Tuning a nanobody against Arabidopsis LURP-one-related 7

The starting design was a 122-residue nanobody that sat against Protein LURP-one-related 7, from Arabidopsis thaliana, mainly through its CDR2 and CDR3 loops. Nothing was measured in a lab: every structure was predicted, and every effect was judged by computation.

The target: MADSETPYHPDPEDLRRIPVDLFASKKLPGLSSGDLGFADSSEHLVFILRKSSSSLKSLLDSSGVPLFSISRLHNGVWELHKGDVEKRKDLVLTVKRTSKRFSKTESEVSFAGESSENLVIKGVPFQKSCTIYSQDSIVAQTSLMYKLRQIYVGRSKFRLTIFPGSIDHSLVVAMVAIFLQG

The starting nanobody: ELQLVESGGGLVQAGGSLTVSCAASGFTFDDYAMGWSRQAPGKERELVAGITSGGSTYYADTVKGRFTISRDNAKNTLYLQMNSLKPEDTAMYYCAADEYFGEWSSDYFDYWGQGTQVTVSG

Backbone model:
């Protein structure tokens, strides 16, 4: 007898139809020295990118709890694992560069366990230019924050817009962080 | 402390080639995005080339196809190979570094060297 035959109802979060903006910066309230923060429009931290050891980095939530570890393999492929760098768990995805023409780079994201749909990332990493595609749809896109009056000493500021969809925002941020480093 | 020291500048004839280099110390070089900026007399500083920690490159349109940025992480050294040099390439060339991502403008890098002069005659 199947006790789960009750009709499935859509997740209420599927009813959200607006893009989410995150702002990357090295200087935000509550951010430790040496970290890169991703904050909402009120400067409240949402995610933290932290260098752990050597070439390993961690993506943390706003409370500093490790969500993912980011590592680059010798062959240039990037891996994202659940958990802290010290006790890495399941592989979540890999990112591999598939094309490089002058300054333009393309990479492919492959999710672990399923071979159905890969994502494509296109942009110019050095200029913080990054667009993530799921086939014909844009998942997320970076843009530079620019104000004529703001002549500031070099800060790694940019805006990440995440469009409505099924991909977890922490995964989007991790993919952007990987692409812009590599 | 973090130091960036440029070298290899000099006088070169138009159409010639020159390589400038930047020796880095006091930090984990592999983790930094690096760049070359230049400043000609009476002009604003201009980012001419950049390279991420993962090796992805950027070139300004004015040097694309003529200049090549590269890094040797084993030697903590950044290079700029300049070919087909023109008199308008005459400038002080500066090495720059940023821990996570390079900036689109040279004014936003966290660390800078003292510069090396490149003069193109003809």
């Amino acid at each position: 007898m199947a006790d789960s035959e009750t009709p499935y109802h859509p997740d209420p979060e599927d009813l959200r139809r607006i893009p989410v903006d995150l702002f990357a910066s090295k200087k935000l309230p509550g951010l430790s020295s040496g970290d890169l923060g991703f904050a909402d429009s009120s400067e409240h931290l949402v995610f933290i990118l932290r260098k752990s050891s050597s070439s390993l980095k961690s993506l943390l939530d706003s409370s500093g709890v490790p969500l993912f570890s980011i590592s680059r393999l010798h062959n240039g492929v990037w891996e994202l694992h659940k958990g802290d760098v010290e006790k890495r768990k399941d592989l979540v995805l890999t990112v591999k560069r598939t094309s490089k023409r002058f300054s333009k780079t393309e990479s492919e994201v492959s999710f672990a366990g399923e071979s159905s749909e890969n994502l494509v990332i296109k942009g110019v990493p050095f200029q913080k230019s990054c667009t993530i595609y799921s086939q014909d749809s844009i998942v997320a896109q970076t843009s530079l924050m620019y104000k004529l009056r703001q002549i500031y000493v070099g800060r790694s500021k940019f805006r990440l817009t995440i469009f409505p969809g099924s991909i977890d925002h922490s995964l989007v941020v991790a993919m952007v962080a990987i692409f812009l480093q590599g | 402390e973090l130091q960036l020291v440029e070298s290899g500048g000099g006088l070169v004839q138009a159409g010639g080639s020159l390589t400038v280099s930047c020796a880095a110390s006091g930090f984990t070089f592999d983790d930094y995005a690096m760049g070359w900026s230049r400043q000609a007399p009476g002009k604003e500083r201009e980012l001419v080339a950049g390279i991420t920690s993962g090796g992805s490159t950027y070139y300004a349109d004015t040097v694309k196809g003529r200049f090549t940025i590269s890094r040797d992480n084993a030697k903590n050294t950044l290079y700029l190979q300049m070919n087909s040099l023109k008199p308008e390439d005459t400038a002080m060339y500066y090495c720059a570094a940023d821990e996570y991502f390079g900036e689109w403008s040279s004014d936003y890098f966290d660390y800078w060297g003292q510069g090396t002069q490149v003069t193109v005659s003809g």

Numbering runs sequentially along each chain and follows no antibody scheme. In CDR3, Y100 lay against the target's G34, D35, L36, L49 and K57, while F101 rested among target side chains including L36, F158 and L180. The binder's L47, T52, Y58 and F109 surrounded target F126, and CDR2 hydrogen-bonded to the target's last residues, Q181 and G182. Binder D31 and E99 formed salt bridges with target K51, as did D98 and D110 with target K26. This design was the first baseline, the best design so far, on which each mutant was built and against which it was judged.

If I had to sum up the prediction for D31->Q + S56->F + T57->Y + D98->T + Y100->I briefly, it'd be far worse. The mutant could not be placed reliably on the target, so only the old contacts offered clues. It lacked the acids that had paired with target K51 and K26 from positions 31 and 98, as well as the well-packed ring at 100. Any of these losses could have mattered.

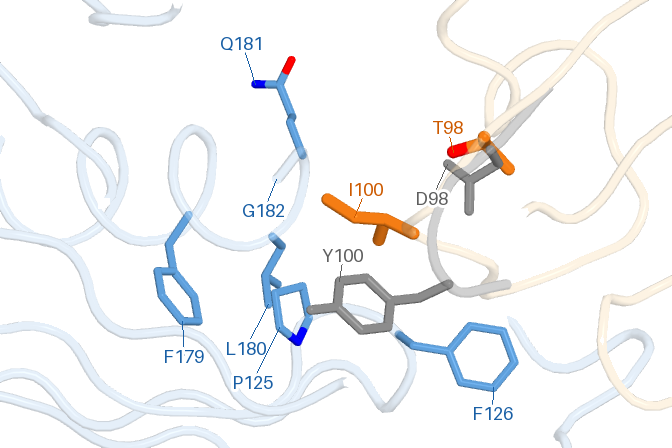
Y100->I and D98->T near target F126, L180 and Q181, with the old binder laid onto the new pose, old side chains gray, new ones orange and target residues blue. Only one of the repeated predictions is pictured each time, with dashes for its possible hydrogen bonds; the text counts only contacts that most of the models share.

The A33->V + G54->L + Y58->T + W104->Y mutant, set against the baseline, was predicted to be a much weaker binder. Its position on the target was also uncertain. Binder G54 had made backbone hydrogen bonds with target R97 and Q181, and leucine may have fitted poorly there. Threonine at 58 also removed a ring that had covered target F126 and Q127.

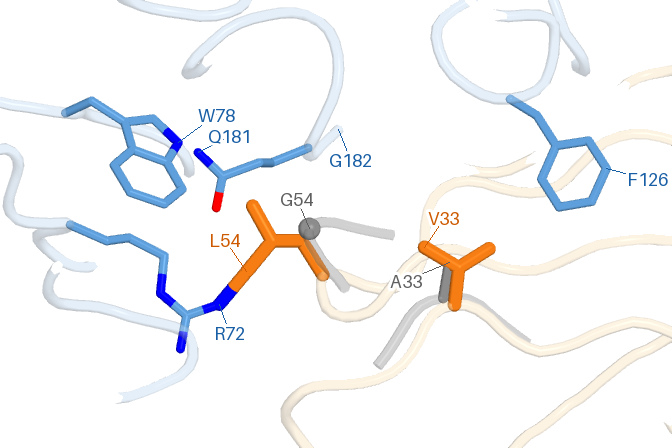
G54->L and A33->V with target R72, W78, F126, Q181 and G182.

For predicted binding, E99->Q + W104->S + S105->G + S106->W + D107->E was highly beneficial. Position 99 traded its salt bridge with target K51 for a backbone hydrogen bond to K57. Position 104 let go of target L144, and none of the new residues from 104 to 107 kept a consistent contact. Elsewhere, binder Y32 settled against target K51, and binder E103 reached target K26 and S156. The loop may have rearranged favorably, though no single substitution could be credited. This mutant became the baseline.

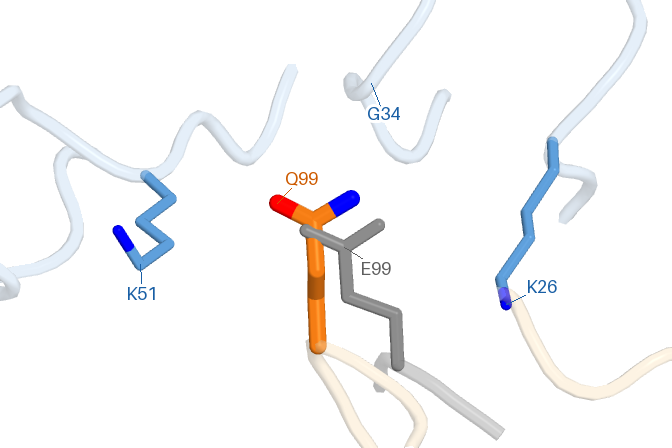
E99->Q with target K26, G34 and K51.

With D31->S + D98->W + Y100->S in place, the modelled binder fell far short of the baseline and found no dependable placement. D31 had only grazed the target, so the likelier causes were losing D98's salt bridge to target K26 and losing the Y100 ring. Serine is too small to cover target L36 and L49 as tyrosine had.

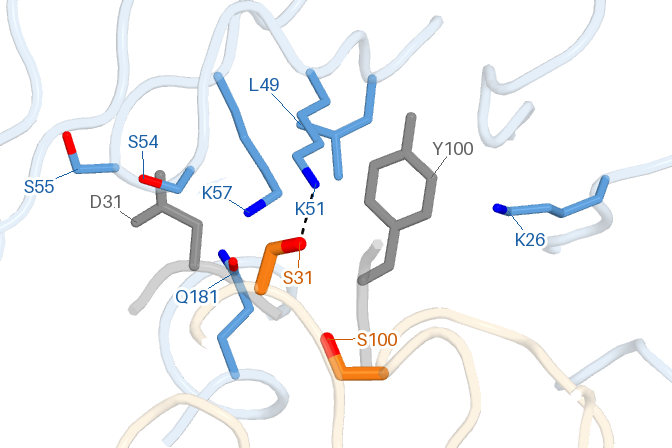
Y100->S and D31->S with target K26, L49, K51 and K57.

Bottom line on Y32->K + I51->L + G55->D + Y100->W: predicted binding was about the same. Tryptophan kept the hydrogen bond to the backbone of target G34 and extended the packing to K26, R50 and K51. Binder D55 gained a salt bridge with target R72, while L51, like isoleucine before it, merely brushed target F126. However, K32 put a positive charge beside target K51, where tyrosine had packed. Gains and losses may have cancelled, and the baseline stood.

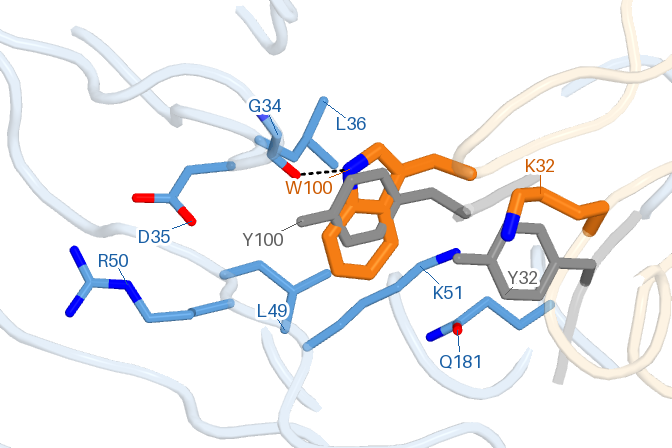
Y100->W and Y32->K with target G34, L36, L49, R50 and K51.

In a word, the prediction for F27->R + G35->A + S53->E + Y100->W was better. Serine at 53 had hydrogen-bonded to target R72, whereas glutamate formed salt bridges with both K57 and R72 and kept the backbone bond to Q181. W100 again spread over a broad patch, and binder D31 regained its salt bridge with target K51. Binder R27 made no lasting contact and A35 hardly reached target F126. That made E53 and W100 the likeliest contributors, though neither was tested alone. All four substitutions were carried forward.

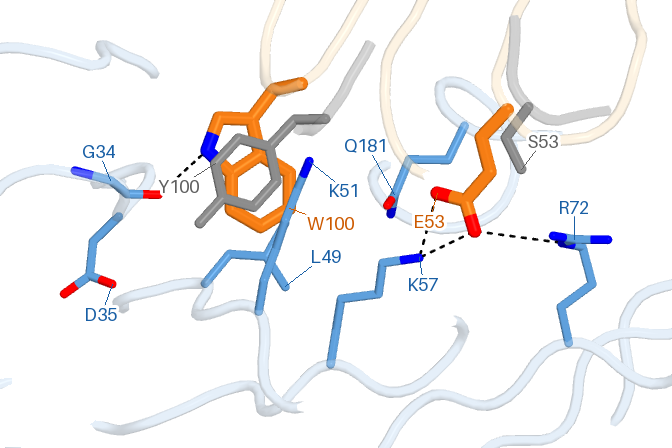
Y100->W and S53->E with target G34, L49, K51, K57 and R72.

Set against this baseline, E103->T + E107->Q gave a roughly equivalent binder in the prediction. E103 had by now been forming a salt bridge with target K128 and leaning on S156. Threonine exchanged those contacts for a backbone-to-backbone hydrogen bond with target F126, apparently an even trade. Position 107 had no stable partner before or after, and the mutant was not kept.

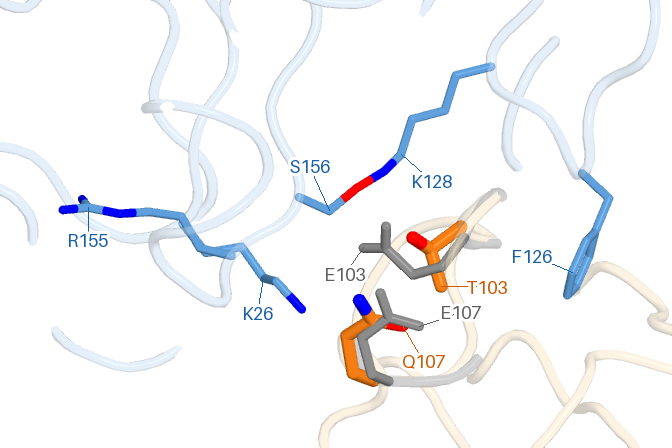
E103->T and E107->Q with target F126, K128, R155 and S156.

For binding to the target, E53->Y + F101->M was computed to be detrimental. Tyrosine at 53 lay against target S54, R72 and W78, but without a charge it lost both salt bridges. Methionine at 101 still touched target K128, F158 and L180 but no longer reached L36, A177 or Q181. Either the missing charge or the reduced packing could have explained the drop.

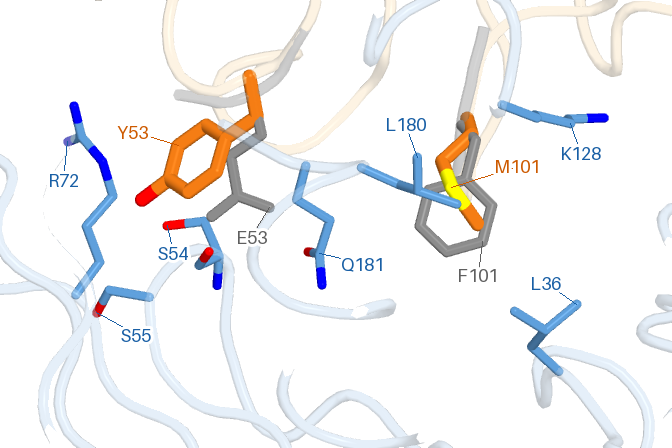
F101->M and E53->Y with target L36, S54, R72, K128 and L180.

With E103->S + E107->K in place, the binder was predicted to match the baseline. Like threonine, serine at 103 gave up the salt bridge to target K128 and bonded through its backbone to F126. Lysine reversed the charge at 107 without finding a partner. The baseline stayed as it was.

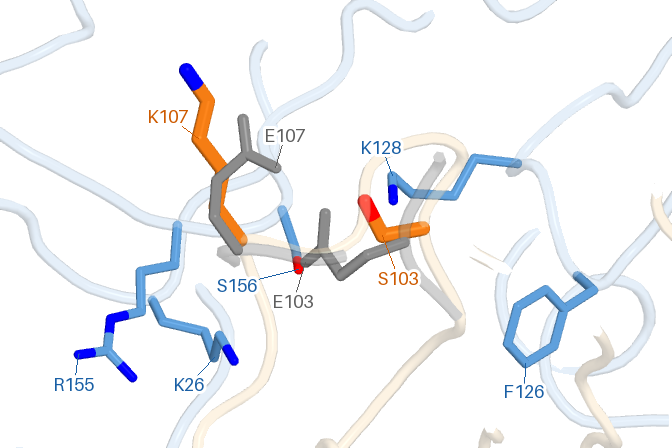
E103->S and E107->K with target F126, K128, R155 and S156.

The bottom line on E103->S + E107->Q was slightly improved predicted binding. S103 again swapped the salt bridge for the backbone bond to target F126, and Q107 held no regular contact. The contacts did not explain why this pair edged ahead when two very similar pairs had not. Both substitutions joined the baseline.

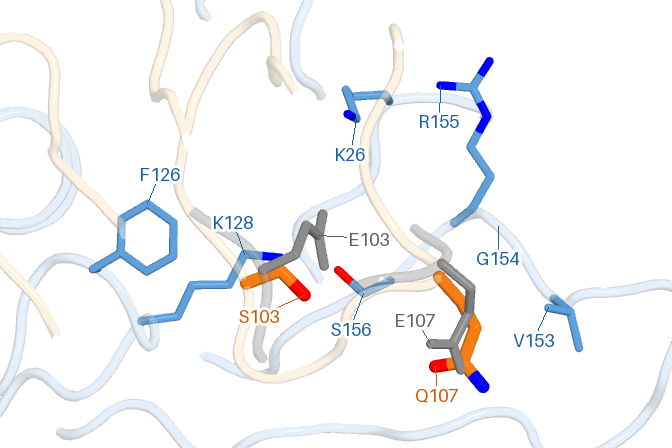
E103->S and E107->Q with target F126, K128, R155 and S156.

If I had to sum up S104->A in a word, the prediction would make it worse. In this baseline, S104 hydrogen-bonded to target Y146. Alanine, lacking the hydroxyl, only skimmed target F126, Q127 and R155. CDR2 changed too, with T52 losing its packing against target P125 and F126, and G54 its bond to R97. Since this was a lone substitution, it suggested that the hydroxyl helped seat the binder. Serine stayed.

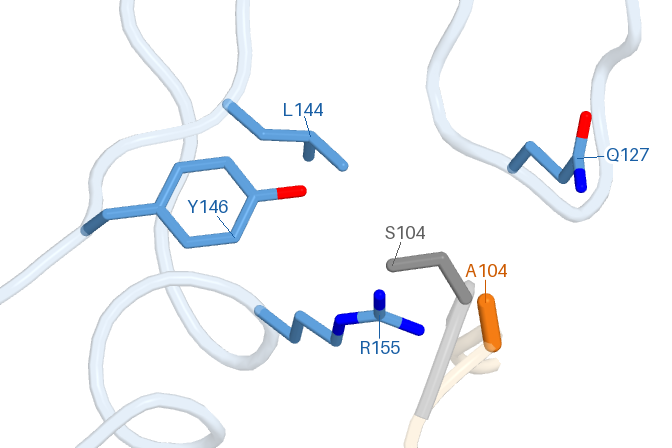
S104->A with target Q127, L144, Y146 and R155.

The S104->E + Q107->T mutant was expected to bind slightly more weakly than the baseline. Glutamate replaced the bond to target Y146 with one to the backbone of M145 and lay against K157, while T107 hydrogen-bonded to target R149. Meanwhile, binder T57 and Y58 lost their hydrogen bonds to target S103 and Q127. The new CDR3 contacts may have come at CDR2's expense, and the pair was dropped.

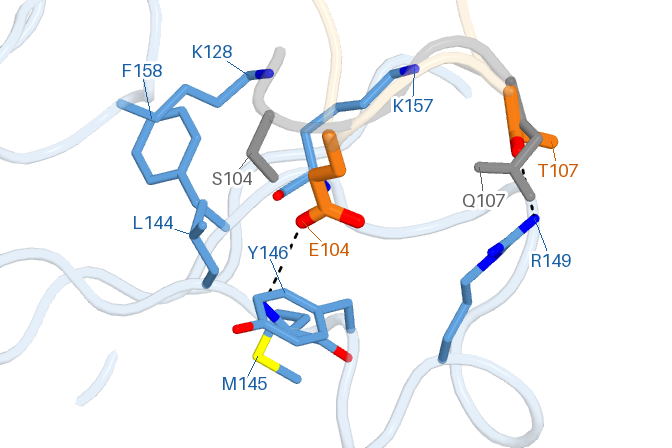
S104->E and Q107->T with target M145, Y146, R149 and K157.

For modelled binding, M34->Y was neutral. Both side chains at this CDR1 position made only glancing contact with target F126, which probably left the ring little to contribute. Methionine was retained.

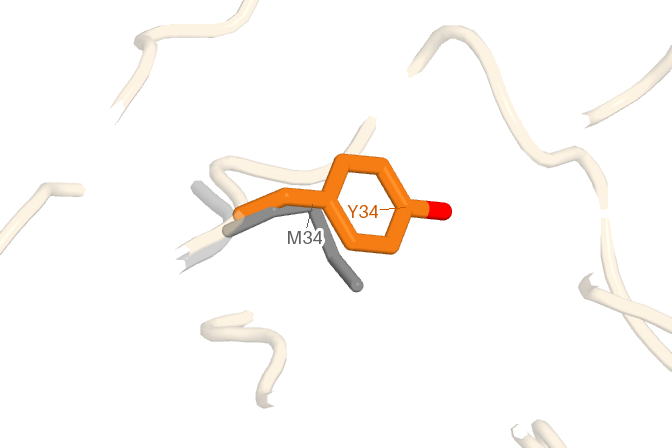
M34->Y, with no target residue close enough to be drawn.

With Q107->S in place, the binder came out level with the baseline in predicted binding. Where glutamine had lacked a steady partner, serine hydrogen-bonded to target K128 and touched S156. Binder W106 also gained packing against target K128, I151 and R155, while T57 lost its bond to target S103. The added contacts brought no clear benefit, and glutamine stayed.

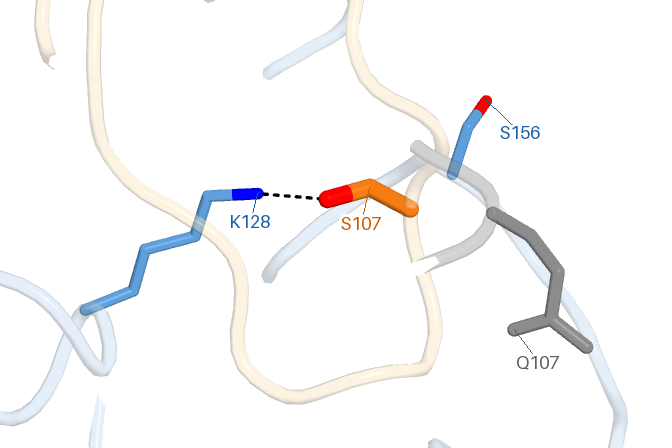
Q107->S with target K128 and S156, the old binder laid onto the new pose.

The best design overall therefore carried F27->R + G35->A + S53->E + E99->Q + Y100->W + E103->S + W104->S + S105->G + S106->W + D107->Q. It was predicted to bind far better than the starting nanobody, with a confidently modelled interface.

Its sequence: ELQLVESGGGLVQAGGSLTVSCAASGRTFDDYAMAWSRQAPGKERELVAGITEGGSTYYADTVKGRFTISRDNAKNTLYLQMNSLKPEDTAMYYCAADQWFGSSGWQYFDYWGQGTQVTVSG

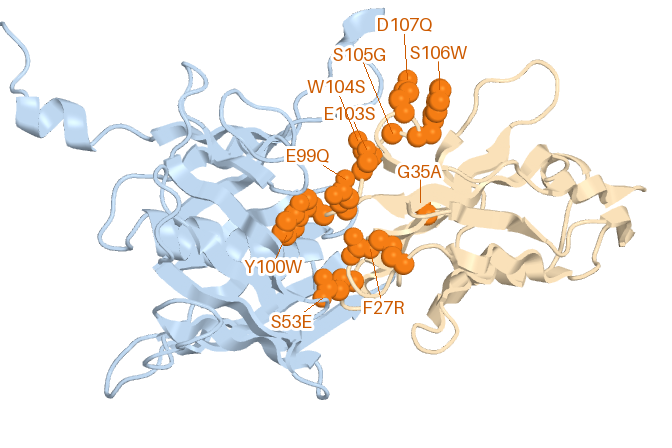
The whole final complex, with the target pale blue, the binder pale orange and side chains that differ from the start as orange spheres.

Against this target, the predictions favored large aromatic side chains in CDR3: tryptophan or tyrosine at 100 over target L36 and L49, and phenylalanine at 101 against target F158 and L180. They favored acids facing the target's basic residues, with binder D31 at K51, E53 at K57 and R72, and D98 and D110 at K26. The best design also kept glycine at 54 for a close backbone approach to target Q181, a small hydroxyl-bearing serine at 104 for target Y146, and L47, T52, Y58 and F109 around target F126.

Binder positions 34, 103 and 107 were comparatively tolerant. The predictions disfavored alanine at 104, along with mutants that removed the rings at 58, 100 or 101, took the acid from 53 or 98, or put bulk at 54. Apart from the alanine, those warnings came from combined substitutions, so each residue's share remained an inference.